Client: The target is a DUF4252 domain-containing protein from Flavobacterium: MKKLYFIVTLLFLSTATFAQSDAILNFRQVVKEIPNQFDNLKKDLLQDNTEKNYKLYSSKIEDMPISKTIISISPKDGHVYIVTFNVEQMDSMMLRIFGSISQQYINELNEMVKSGNYKGRDYNSNGESITELTDAKDQLVLQYISSSKEHVLIFYGALTK

The starting binder is a 77-residue minibinder: MSEEDLVKQFEQYSLKTLNYLLRFAEQLAAESDDPEAERTLERVRELLREYKENGDDAAKREAVRYLVSFFRRYFDQ

What is the site like?

Consultant: The target offers hydrophobic side chains at M64, P65, M93, M94, I97 and I101, alongside charged D22, E62, D91 and R96. The binder meets them mainly with helices 1, 2 and 4 and two loops. All structures and outcomes here are computed, and none is confirmed by experiment.

Client: What do D5E, Y20F, L21A and E31A do together?

Consultant: Predicted affinity falls sharply, and no reliable pose emerges. In helix 2, Y20 rests on target M64 and P65, and L21 on target M94, while D5 and E31 make little or no contact. No single substitution can be blamed.

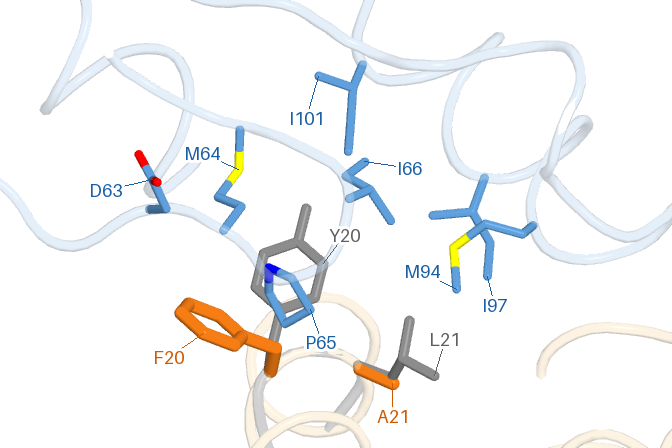
Y20F and L21A near target M64, P65 and M94, with old side chains gray, new ones orange and target residues blue. These views use one predicted model apiece and draw its polar contacts as dashes; only those that persist from model to model count as bonds in the text.

Client: And F75L alone?

Consultant: Computed binding goes down, leaving the pose uncertain. The parent's loop residue F75 touches target M93, R96, I97 and S100, a spread that leucine probably cannot cover.

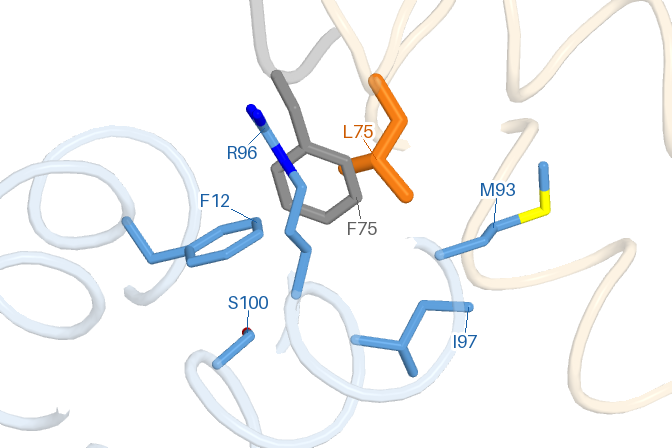
F75L beside target M93, R96, I97 and S100.

Client: How about Q9E, R23Q, Q27V and F75W?

Consultant: Predicted affinity falls steeply, without a dependable pose. The variant puts an acid near target D91, removes the salt bridge to target D22, replaces the glutamine against target S21 and enlarges the loop's ring. Any of these could hurt.

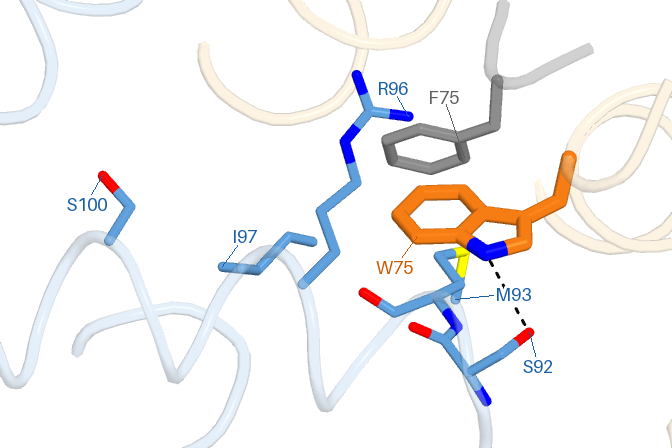
F75W near target M93, R96 and I97.

Client: What about Q12K?

Consultant: Computed binding goes up, so this becomes the parent sequence. Neither side chain at this helix 1 position steadily touches the target, so contacts do not explain the gain.

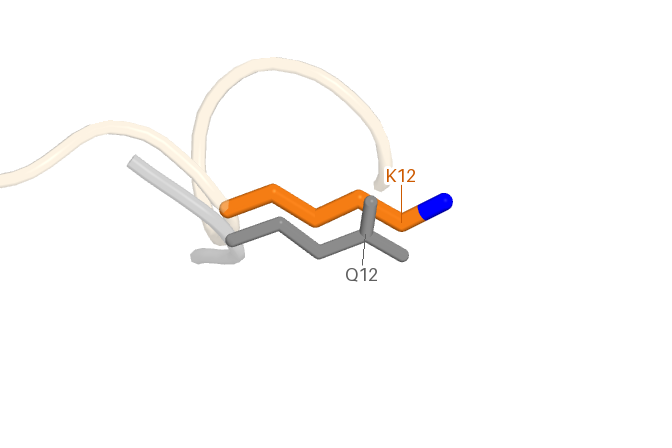
Q12K, with no target residue close enough to draw.

Client: And F24W?

Consultant: There is a large fall in predicted affinity, and the pose is unresolved. F24 in helix 2 fits against target I97, S100 and I101, where tryptophan may be too bulky.

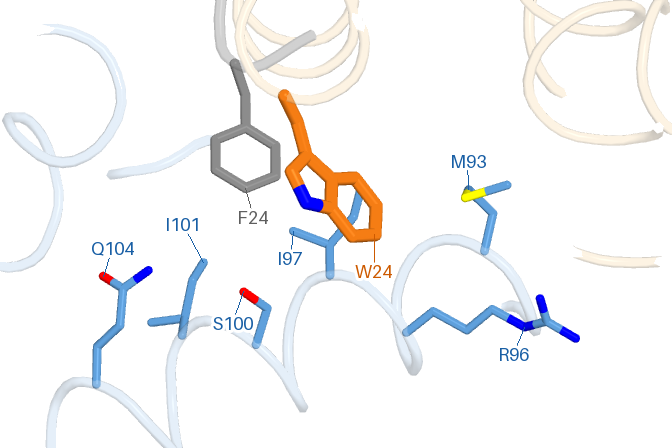
F24W facing target I97, S100 and I101.

Client: What happens with Q9N and R72A?

Consultant: Predicted affinity rises, and both are carried forward. Q9 merely rests against target D91, whereas the shorter N9 hydrogen-bonds to it. A72 gives up most of arginine's contact with target M93, and binder Y20 gains target D63. The hydrogen bond may help, but its effect is not isolated.

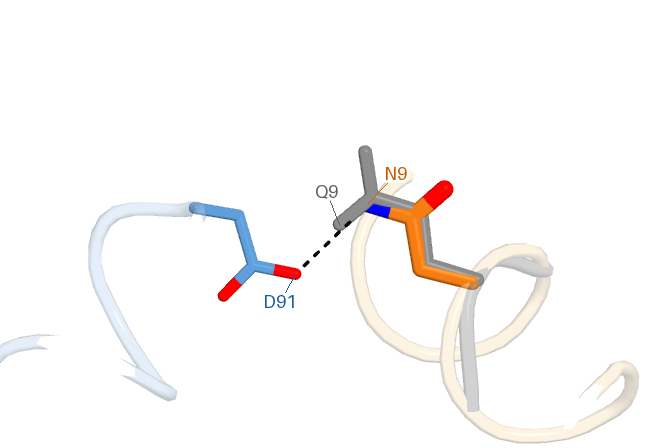
Q9N beside target D91.

Client: How do R23E and A30W fare?

Consultant: Computed binding goes far down. The salt bridge from R23 to target D22 gives way to two neighboring negative charges, a plausible cause. W30 also settles against target A19, and binder Y20 loses target D63.

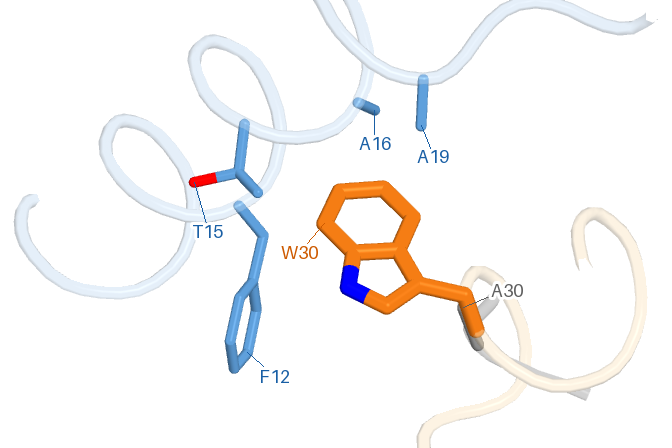
A30W near target A16 and A19.

Client: And N9Y, F10L, Y20V and A72Y?

Consultant: Predicted affinity falls heavily, with no trustworthy pose. The substitutions replace the hydrogen-bond partner of target D91, shrink a ring on target M93 and add another nearby. Valine also seems too short to match Y20's reach across target D22, D63, M64 and P65.

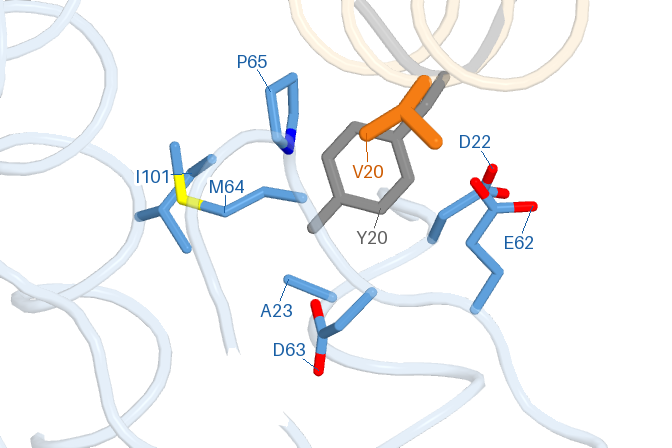
Y20V near target D22, D63, M64 and P65.

Client: What of L21Y, F24L, F71Y and A72Y?

Consultant: Down goes computed binding, by a wide margin, and the pose is unclear. Binder L21, F24 and F71 all meet target I97, and A72 grazes target M93. Reshaping them together may spoil the hydrophobic fit, though their effects cannot be separated.

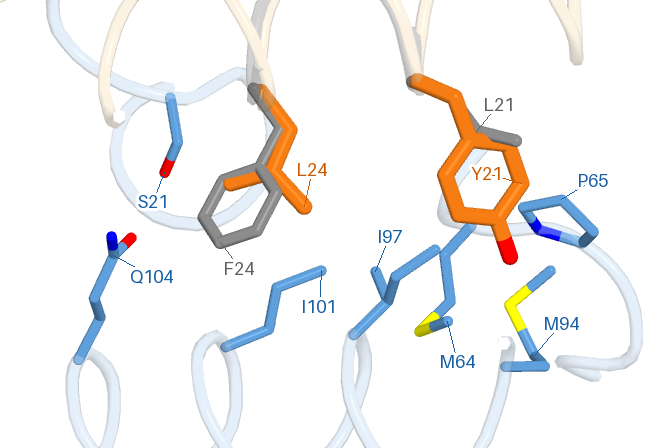
F24L and L21Y near target M94, I97 and I101.

Client: What does S14Q do?

Consultant: Predicted affinity falls markedly. Loop residue S14 has no steady contact, while glutamine brushes target I66. The pose shifts and binder Y20 loses target D63, so the longer side chain may disturb how the binder sits.

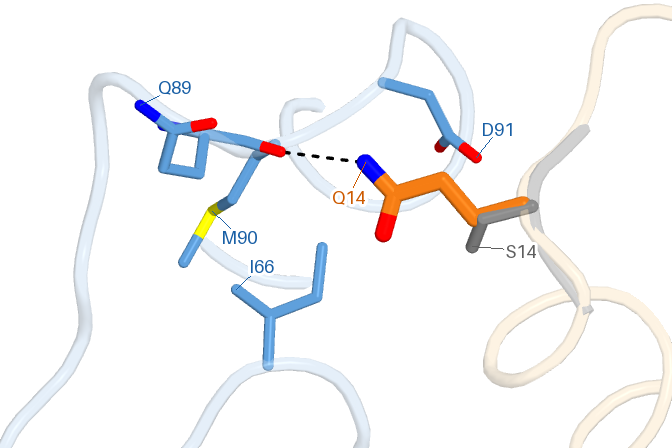
S14Q near target I66 and D91.

Client: And E36A?

Consultant: Computed binding is essentially unchanged, and the parent sequence stays. Neither residue makes steady target contact from this helix 3 position.

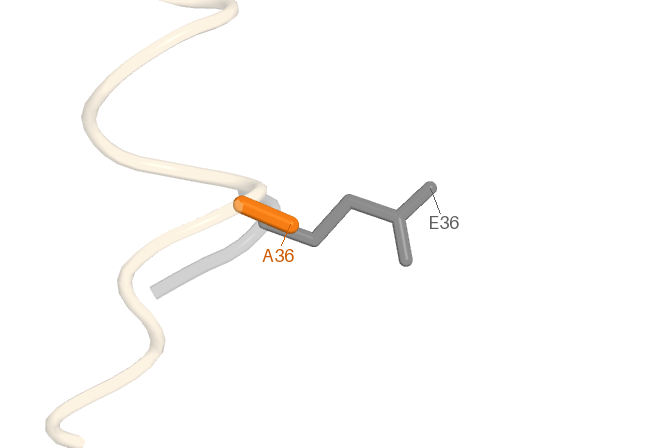
E36A, with no target residue within drawing range.

Client: How about K16R with V68I?

Consultant: Predicted affinity falls a long way, and no convincing pose forms. K16 makes a salt bridge with target E62, and V68 skims target M93. Both substitutions keep the chemistry but add bulk, so shape may matter at either position.

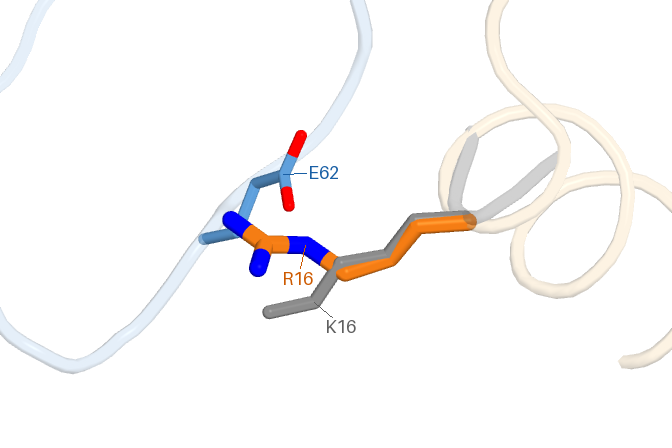
K16R beside target E62.

Client: And N9F?

Consultant: Computed binding goes down sharply, with the pose left in doubt. Phenylalanine cannot make N9's hydrogen bond, and its nonpolar ring probably suits target D91 poorly.

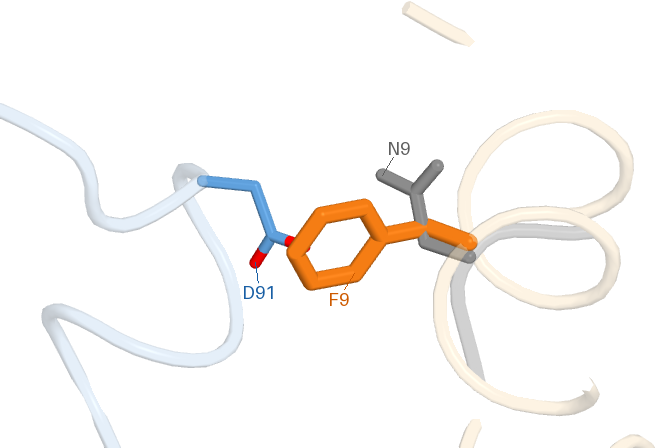
N9F beside target D91.

Client: What about Y20F, E31G and S69Y?

Consultant: Predicted affinity rises, giving a new parent sequence. Lacking the hydroxyl, F20 loses the hydrogen bond to target A23's backbone and the contacts with target D22 and D63. It keeps target M64 and P65 and adds I97, a setting that suits a nonpolar ring. G31 grazes target A19, and Y69 has no steady contact. The pose shifts, costing several helix 1 contacts, including N9's hydrogen bond. Y20F also appears in a variant that fares badly, so the credit stays with the group.

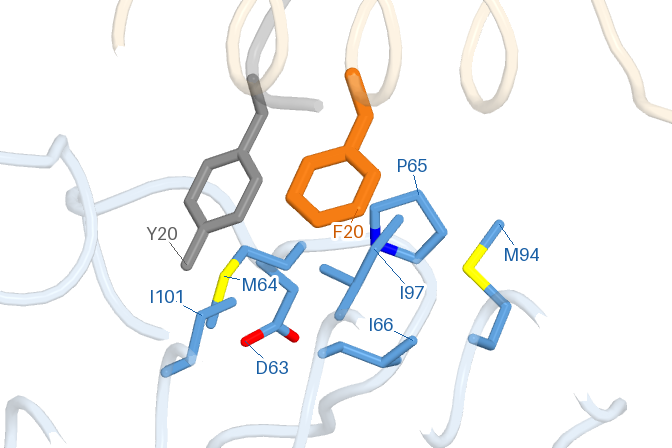
Y20F near target M64, P65 and I97.

Client: What does D76G do?

Consultant: Computed binding goes down substantially. D76 only grazes target R96 in this parent, and glycine makes no steady contact. The pose shifts: binder F20 loses target I97, although L6, F24 and F71 gain hydrophobic contacts. Glycine may loosen the loop, but the contacts leave the size of the drop unexplained.

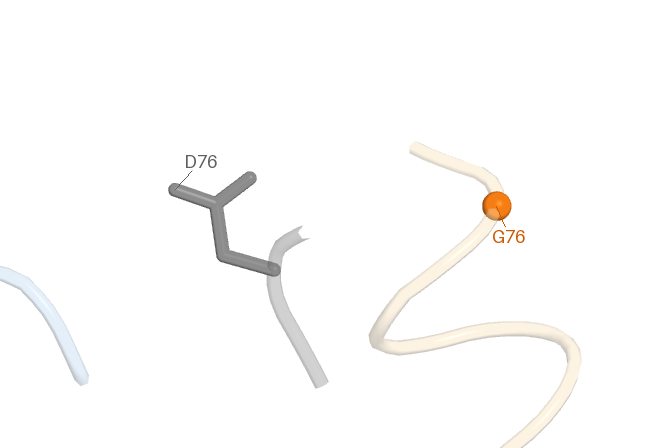
D76G, with no target residue near enough to show.

Client: And F10V, F20R and A30V?

Consultant: Predicted affinity falls steeply, in a different pose. V10 still meets target M93, and V30 loses a faint contact with target A19. R20 keeps target P65, forms a salt bridge with target E62 and hydrogen-bonds to target D63's backbone, but gives up target M64 and I97. Polar gains here may not repay the lost hydrophobic packing.

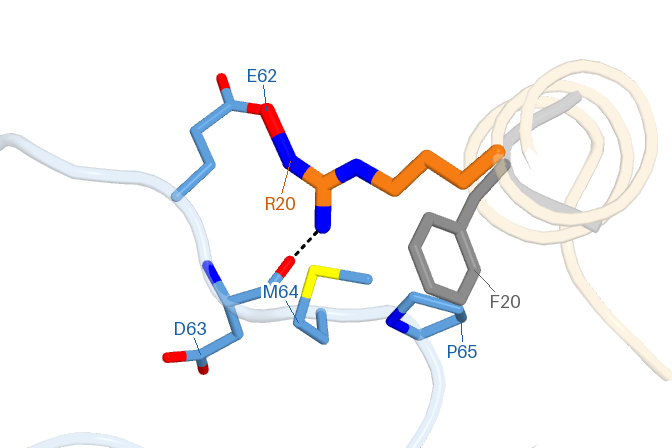
F20R near target E62, D63, M64 and P65.

Client: How does T17F fare?

Consultant: Computed binding goes down. F17 keeps threonine's contact with target P65 and adds M94, while binder L21 moves from target M94 to I97. The ring may simply crowd its neighbor in helix 2.

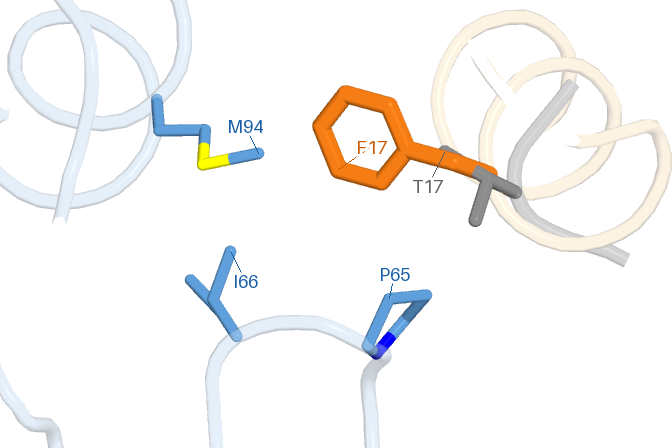
T17F beside target P65, I66 and M94.

Client: And S2E, L21A, P35E and F71Y?

Consultant: Predicted affinity rises, and all four are kept. Y71 extends phenylalanine's contact with target M93 to R96 and I97. A21 leaves target M94 and just brushes I97, E2 grazes target S92, and E35 has no steady contact. Salt bridges appear from binder E3 to target R96 and from binder K12 to target D91, where binder L6 also settles. Binder F10 and F75 lose target M93, and Y13 loses target M94. L21A and F71Y each occur in poorer variants too, so context seems to matter.

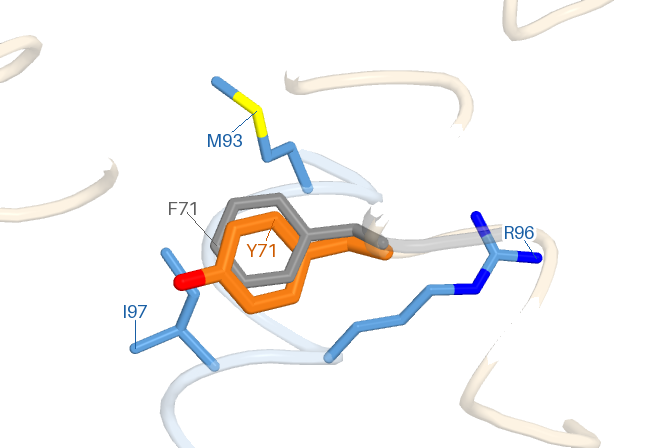
F71Y against target M93, R96 and I97.

Client: Which design comes out best overall?

Consultant: That variant, with a confidently modelled interface and predicted affinity far above the start: MEEEDLVKNFEKYSLKTLNFALRFAEQLAAGSDDEEAERTLERVRELLREYKENGDDAAKREAVRYLVYFYARYFDQ

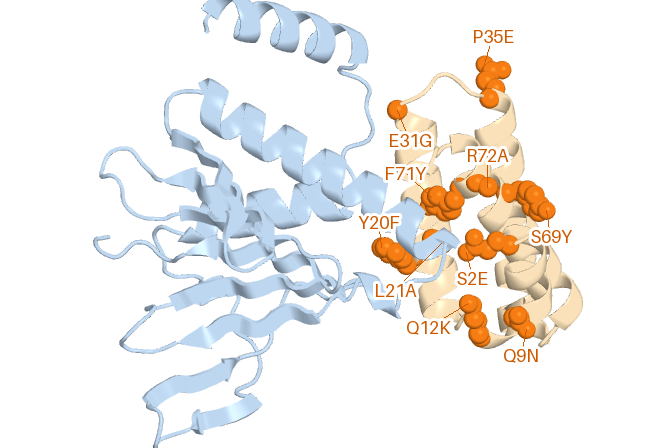
The final complex, with the target pale blue, the binder pale orange and side chains that differ from the start as orange spheres.

Client: So what does this target want from a binder?

Consultant: The predictions favor well-fitted aromatic rings over its hydrophobic surface: binder F20 on target M64, P65, I66 and I97, F24 on target I97 and I101, Y71 on target M93 and I97, and F75 on target R96 and S100. Around these they favor complementary charges, with binder K12, K16 and R23 facing target D91, E62 and D22, and binder E3 facing target R96. Binder Y13 and Q27 add hydrogen bonds to target D91 and D22.

On the binder, they argue against extra bulk at 14, 17 and 24, phenylalanine at 9, leucine at 75 and glycine at 76. Less certainly, since these substitutions come in groups, they disfavor an acid at 23 and valine or arginine at 20.